Side-chain chemistry at an antibody interface with proteinase inhibitor I13

How does an antibody grip a surface made mostly of loops, where charged side chains, nonpolar patches and exposed backbone lie close together? Polar groups that give up water need new partners, while nonpolar ones need a close fit. That was the problem posed by proteinase inhibitor I13, from flowering plants (Mesangiospermae). Nobody measured binding here; every structure and outcome was computed.

The target: MFFNKQARMSTDCQGKSSWPELVGARGEAAATRIEEENPRVDAIVVVEGRDSVITDFRCDRVWVWVNSNGVVVRRPFIG

The starting antibody Fv: VH: EVQLVQSGAEVKKPGASVKVSCKASGYTITDFAIHWVRQAPGQGLEWIGYIYPFNGVTTYRRKFQGRVTMTADTSTSTVYMELSSLRSEDTAVYYCAREDEYSYAFGYWGQGTLVTVSS VL: DVQVTQSPSSLSASVGDRVTITCRSSQSLSNGDGNNYQSWYLHKPGKAPQLLIYEASKGASGVPDRFSGSGSGTDFTLTISSLQPEDFATYYCQQYLSSLSTFGQGTKVEIK

Backbone model:
Amino acid sequence: MFFNKQARMSTDCQGKSSWPELVGARGEAAATRIEEENPRVDAIVVVEGRDSVITDFRCDRVWVWVNSNGVVVRRPFIG
Amino acid sequence: EVQLVQSGAEVKKPGASVKVSCKASGYTITDFAIHWVRQAPGQGLEWIGYIYPFNGVTTYRRKFQGRVTMTADTSTSTVYMELSSLRSEDTAVYYCAREDEYSYAFGYWGQGTLVTVSS
Amino acid sequence: DVQVTQSPSSLSASVGDRVTITCRSSQSLSNGDGNNYQSWYLHKPGKAPQLLIYEASKGASGVPDRFSGSGSGTDFTLTISSLQPEDFATYYCQQYLSSLSTFGQGTKVEIK
């Protein structure tokens, strides 16, 4: 019998974990919707190509990647 | 098991259009973007664009804007890429690919669809 | 657009050789804290590309340990520690720092 080498971090996180439906929305509106749908996370808007993010995995954080016009360009997910 | 199964090879004349399908199984198609990538003979991989099937949001590489249209039919778990005003340079194998769950890299690929444009 | 360029364009090698392939980006693929939005794919004619390495150094599921990625910023390396018969293929670097992704021109690894 083989062991699972590791559980995925998202299997330990509670609530909704991914928001593909928010691609194309304004970043601030997406962040608000994310926090409404999972009150355990902070949704943080970041501009692709400019801003830095912390790379450790967290169950209480969602990066909301936007372009220079503030439009979500990537699927937001917990991490 | 996640699978992406594409439609069969096509032969087209210059000026025509082609519509390639990519049917997803093993996951809910609205959960991830589908990207399209092509490879012309003797050339490398070329990214074309993506669609998010949940709401139909698309982004295309500038050189394809105006000629490419990506659509999704969630009831059949299928995305489509249509390329119009075909030229001989559009002869290529066209792939659909899906993002990974916790990265934006392409972990799942369709088998490819050869499109040949010849006069 | 962010450009990525691979070196060499091709190489000849024997089974058991250590092979290195480099990728250089026109701008940094790092976003500050060491995460690099760079990946490597293997591609054989008639088959779909296969993800090998993502985020510069993370092995994709089911990829053998002989494949490793390294580098940061603008310079990245794929290493195959002991080339196997199934490793003769073309290898592609990809940047995905931007949602408008780009691929390198490829590196063909041929049997000597």

Numbering runs sequentially along each chain. Antibody residues carry the label VH or VL, and the others belong to the target. Each design was built on the best so far, the template, and compared with it.

The first design put threonine in place of VL Gly34, glutamine in place of VL Tyr96 and threonine in place of VL Ser98. The predicted interaction was greatly strengthened. Both CDR-L3 positions kept their backbone hydrogen bonds to target Arg74, VL Thr98 added packing against Glu48, and VL Thr34 grazed Val53 through Thr55. No single replacement could take the credit, and all three entered the template.

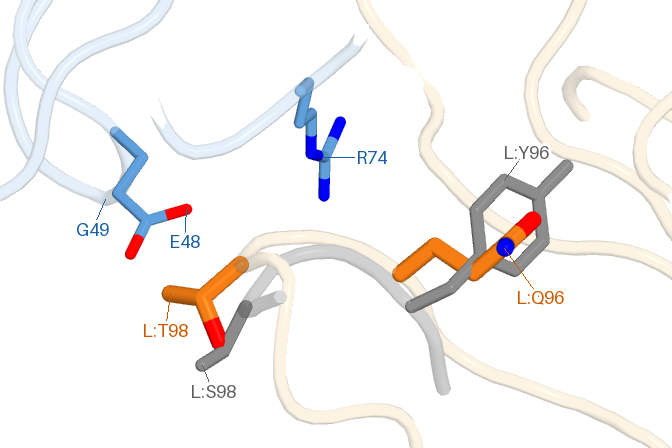
Threonine for VL Ser98 and glutamine for VL Tyr96, old side chains gray and new orange, with target Glu48, Gly49 and Arg74 blue. The close-ups each come from a single predicted structure, whose polar contacts are dashed; the description keeps to bonds found in a majority of the models.

With glutamine in place of VH Glu101, aspartate in place of VH Tyr104 and tryptophan in place of VL Thr34, the next design was a weaker predicted binder. In CDR-H3, the tyrosine had lain against target Trp65, Arg74 and Phe77 and hydrogen-bonded to the Arg75 backbone. Aspartate offered a salt bridge to Arg74, perhaps only partial compensation.

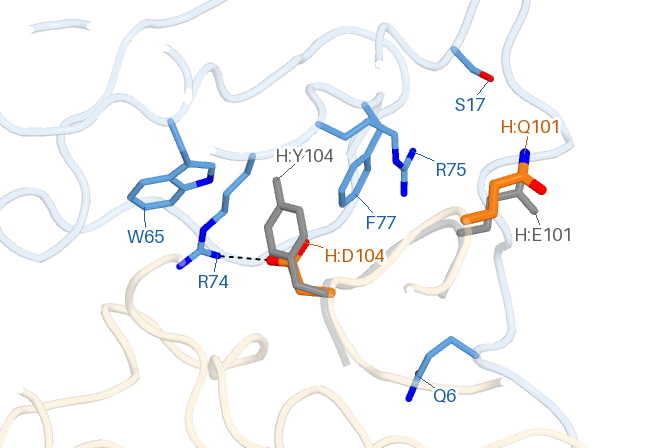
Aspartate for VH Tyr104 and glutamine for VH Glu101, with target Trp65, Arg74, Arg75 and Phe77.

Histidine in place of VH Tyr104, alone, gave a much weaker computed hit. The smaller ring touched and hydrogen-bonded to target Arg74 but lost Trp65, Phe77 and the Arg75 backbone, suggesting that engaging Arg74 was not enough.

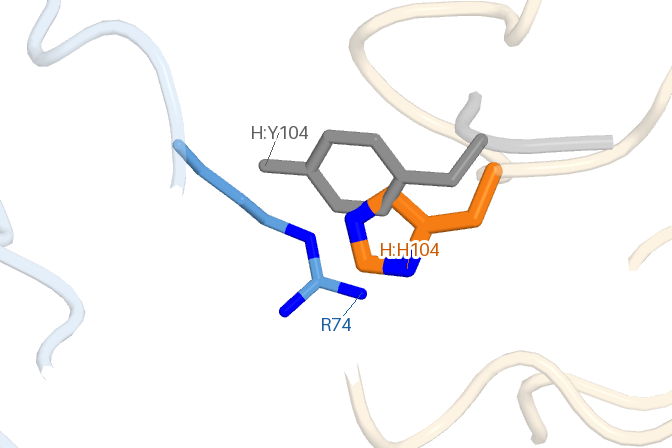
Histidine for VH Tyr104, with target Arg74 and the old binder laid onto the new pose.

A design with leucine in place of VH Asp100, arginine in place of VH Tyr104 and glycine in place of VL Thr34 was predicted to lose much of its affinity. It could not be placed reliably on the target, so no new contacts could be read. Removing an acid and adding a positive charge near target Arg74 and Arg75 may have caused repulsion.

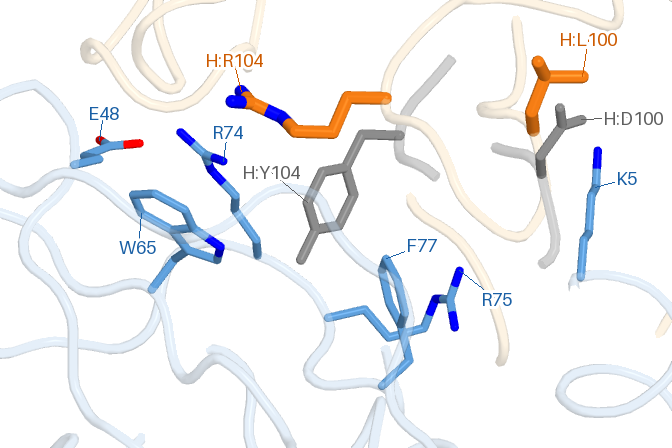
Arginine for VH Tyr104 and leucine for VH Asp100, with target Trp65, Arg74, Arg75 and Phe77.

With threonine in place of VH Val57, phenylalanine in place of VH Tyr104 and glutamate in place of VL Tyr37, the modelled binder ranked far below the template. Threonine still met target Val23, but phenylalanine lacked the bond to Arg75, and neither it nor the glutamate held Trp65. Uncovering that indole plausibly contributed.

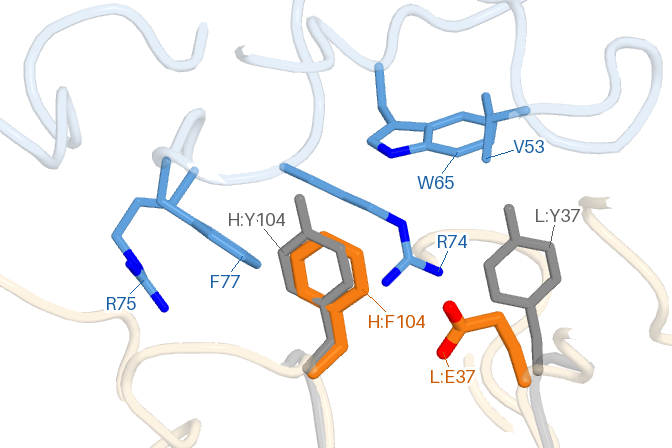
Phenylalanine for VH Tyr104 and glutamate for VL Tyr37, with target Trp65, Arg74, Arg75 and Phe77.

Given glycine in place of VH Phe32, phenylalanine in place of VH Glu99 and threonine in place of VL Asn31, the antibody was expected to hold on more loosely. Target Arg75 lost the ring of VH Phe32 and its salt bridge to VH Glu99, and the pose shifted. Threonine stayed against Ser52 but dropped the asparagine's bond to the Asp51 backbone.

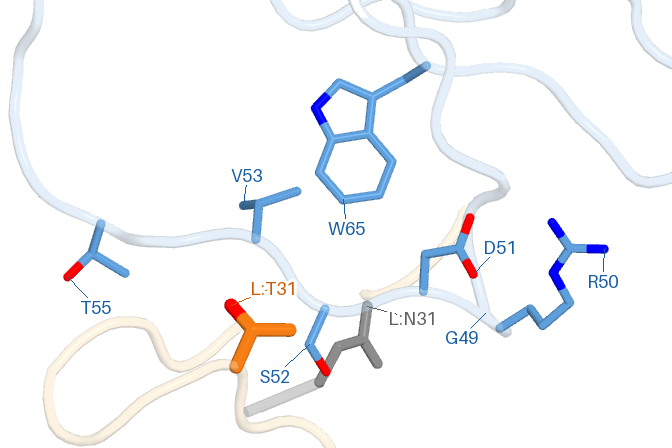
Threonine for VL Asn31, with target Asp51, Ser52 and Val53.

In the design with glutamate in place of VL Lys58 and glycine in place of VL Ser99, the computed interaction was greatly weakened. The lysine had only brushed target Thr55, whereas the serine had bonded to Glu48 through its backbone and rested on Val73. Glycine kept neither contact, possibly because it loosened CDR-L3, although the replacements were not separated.

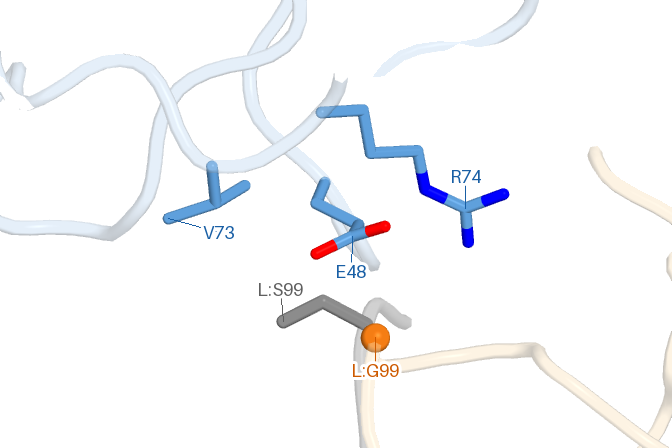
Glycine for VL Ser99, with target Glu48, Val73 and Arg74.

Phenylalanine in place of VH Tyr104, now by itself, made a weaker predicted binder. The ring still covered target Trp65, Arg74 and Phe77, but the bond to the Arg75 backbone vanished, as did the bond from VH Ser103 to Arg75. The hydroxyl therefore seemed to matter even with the packing intact.

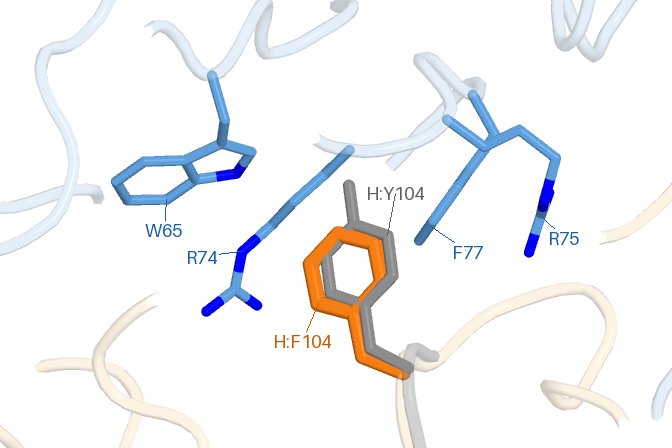
Phenylalanine for VH Tyr104, with target Trp65, Arg74, Arg75 and Phe77.

Valine in place of VH Tyr102 gave a comparable computed hit and was not carried forward. The tyrosine had leaned on target Met9 and Phe77, while valine scarcely reached Phe77. This CDR-H3 ring apparently contributed little despite its contacts.

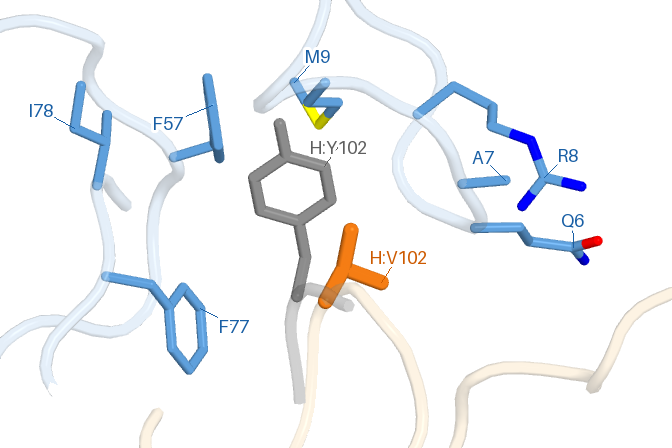
Valine for VH Tyr102, with target Met9, Phe57 and Phe77.

Arginine in place of VH Glu99 was predicted to cost a great deal of affinity. Glutamate had formed a salt bridge with target Arg75, and the variant had no dependable pose. Reversing the charge probably turned attraction into repulsion.

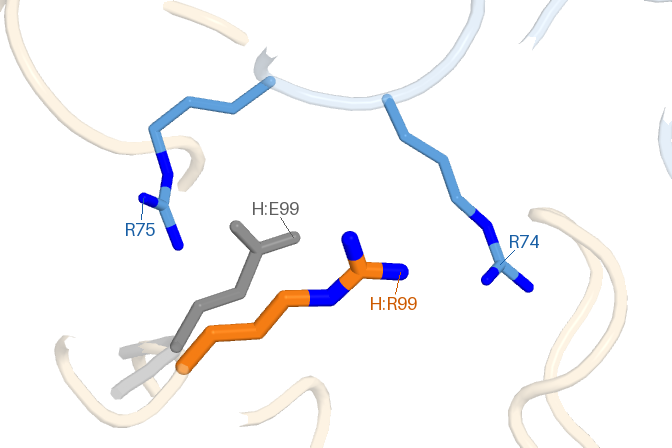
Arginine for VH Glu99, laid onto the earlier pose, with target Arg74 and Arg75.

With glycine in place of VH Tyr104, the modelled binder ranked far below the template. The position no longer made any lasting contact, and VH Glu99, VH Asp100 and VH Ser103 lost their bonds to target Arg75. The tyrosine may thus also have braced its loop.

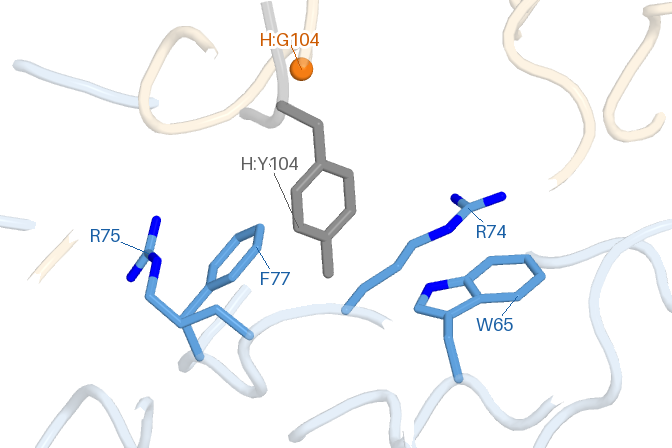
Glycine for VH Tyr104, with target Trp65, Arg74, Arg75 and Phe77.

With arginine in place of VL Thr98, the expected grip was much looser. Arginine still lay against target Glu48, but the position's backbone bond moved from Arg74 to Glu48, and CDR-H2 lost contacts with Val73 and Val23. Despite the nearby acid, the long cation seemed to disturb the wider fit.

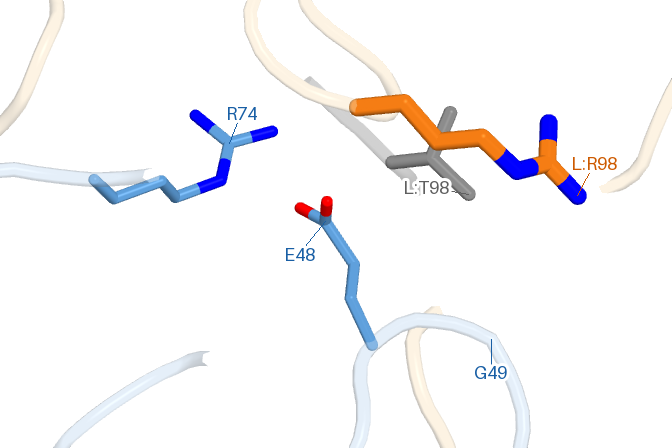
Arginine for VL Thr98, with target Glu48, Gly49 and Arg74.

Arginine in place of VL Gly59 strengthened the predicted interaction and joined the template. Neither residue at this CDR-L2 position touched the target consistently, so the contacts did not explain the gain.

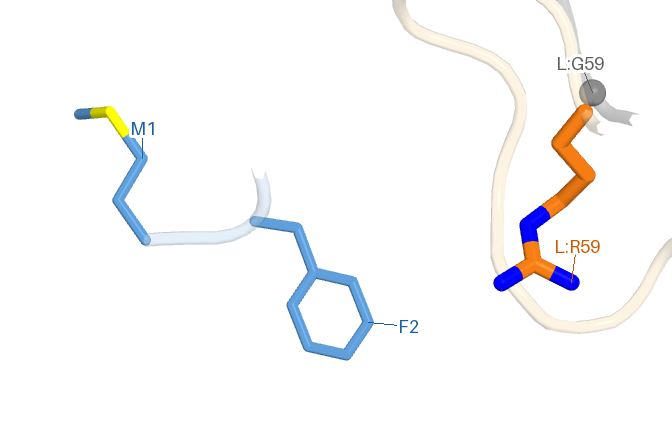
Arginine for VL Gly59, with target Met1 and Phe2.

Alanine in place of VH Val57, with isoleucine in place of VL Tyr37, made a weaker predicted binder than that new template. Valine had covered target Val23, and tyrosine Trp65 and Arg74. Their smaller successors only skimmed Val23 and Arg74, suggesting that lost packing was the cost.

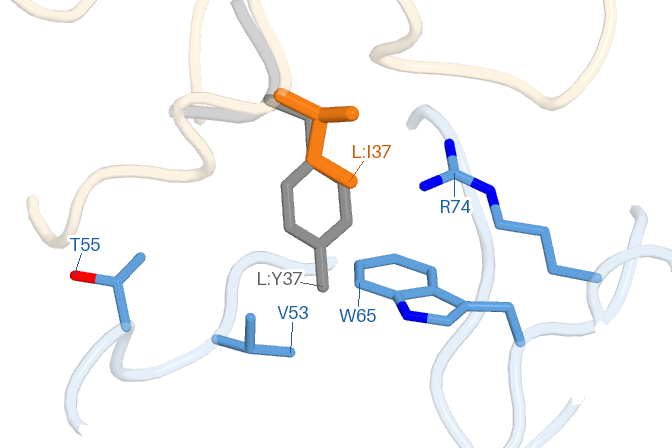
Isoleucine for VL Tyr37, with target Thr55, Trp65 and Arg74.

Valine in place of VH Phe54, with tyrosine in place of VL Leu97, gave a stronger computed hit, and both were carried forward. In CDR-H2, valine met target Pro20 as well as Glu21, which the ring had already touched. Tyrosine kept leucine's contacts and added a hydrogen bond to the Gly49 backbone, something a hydrocarbon side chain cannot do. Either could have supplied the gain.

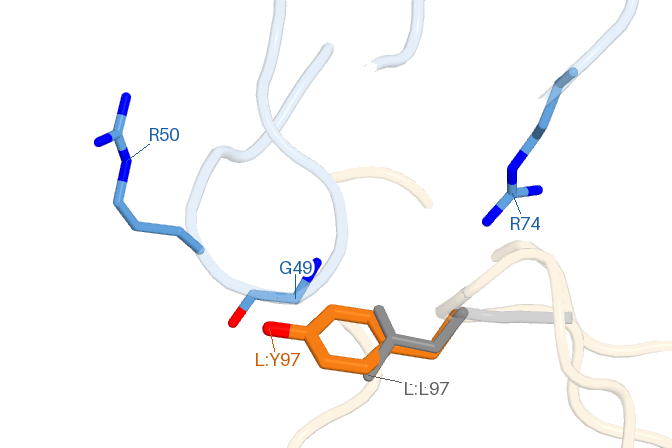
Tyrosine for VL Leu97, with target Gly49, Arg50 and Arg74.

A design with alanine in place of VH Val54, leucine in place of VH Tyr108 and phenylalanine in place of VL Ser99 was predicted to lose affinity. Alanine kept valine's partners, and VH position 108 had no persistent contact either way. Phenylalanine lacked serine's side-chain bond to target Glu48, and VH Tyr104 slipped off Trp65; both losses may have counted.

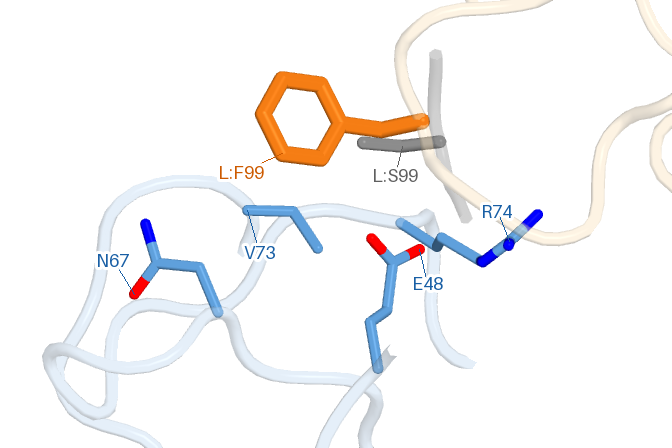
Phenylalanine for VL Ser99, with target Glu48, Val73 and Arg74.

With lysine in place of VH Asn55 and glutamine in place of VL Ser99, the antibody was expected to hold on more loosely. Asparagine had bonded to the backbones of target Glu21 and Val23, and lysine kept only Glu21. Glutamine rested against Glu48 without serine's side-chain bond. Both were perhaps too long for these close polar contacts.

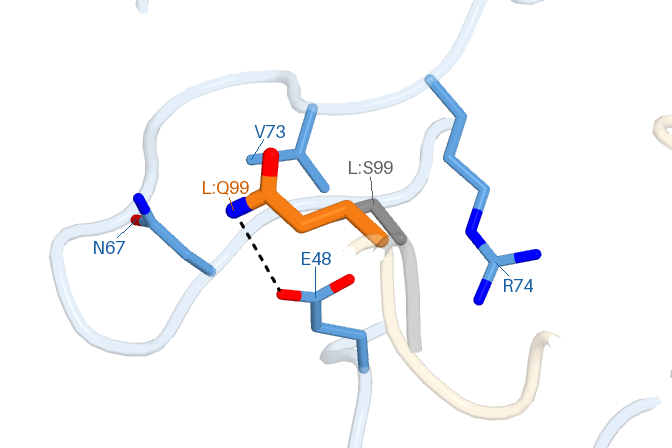
Glutamine for VL Ser99, with target Glu48, Val73 and Arg74.

The best design overall, predicted to bind far better than the start, combined VH Val54 with VL Thr34, VL Arg59, VL Gln96, VL Tyr97 and VL Thr98. Its interface was modelled with confidence.

Its sequence: VH: EVQLVQSGAEVKKPGASVKVSCKASGYTITDFAIHWVRQAPGQGLEWIGYIYPVNGVTTYRRKFQGRVTMTADTSTSTVYMELSSLRSEDTAVYYCAREDEYSYAFGYWGQGTLVTVSS VL: DVQVTQSPSSLSASVGDRVTITCRSSQSLSNGDTNNYQSWYLHKPGKAPQLLIYEASKRASGVPDRFSGSGSGTDFTLTISSLQPEDFATYYCQQQYTSLSTFGQGTKVEIK

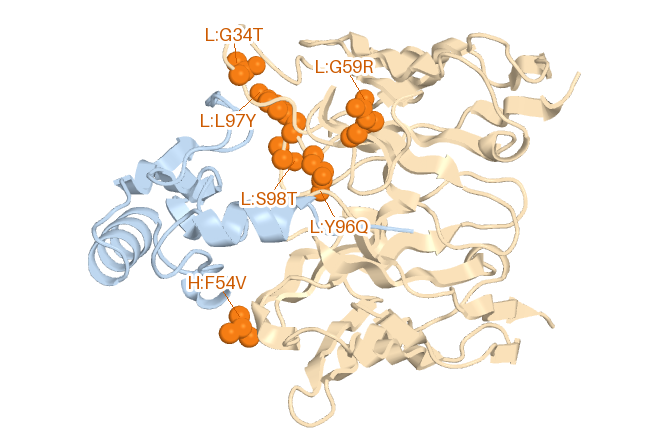
The whole final complex, target pale blue and antibody pale orange, with side chains that differ from the start as orange spheres.

So what did this target want? The predictions favored an interface centered on its Arg74 and Arg75, with glutamate at VH 99 for the salt bridge and backbone hydrogen bonds from CDR-H3 and CDR-L3. At VH 104 they favored tyrosine, for both its ring against Trp65, Arg74 and Phe77 and its hydroxyl, and at VL 98 threonine over arginine. VH 102 tolerated a smaller side chain.

Less certainly, because the replacements came in groups, they favored tyrosines at VL 37 and VL 97, valines at VH 54 and VH 57, and short hydrogen-bonding residues at VH 55 and VL 99. Arginine helped at VL 59, for no evident reason. What they argued against was adding positive charge near the target's paired arginines, removing the aromatic cover from Trp65, and trading short polar side chains for glycine or bulkier ones.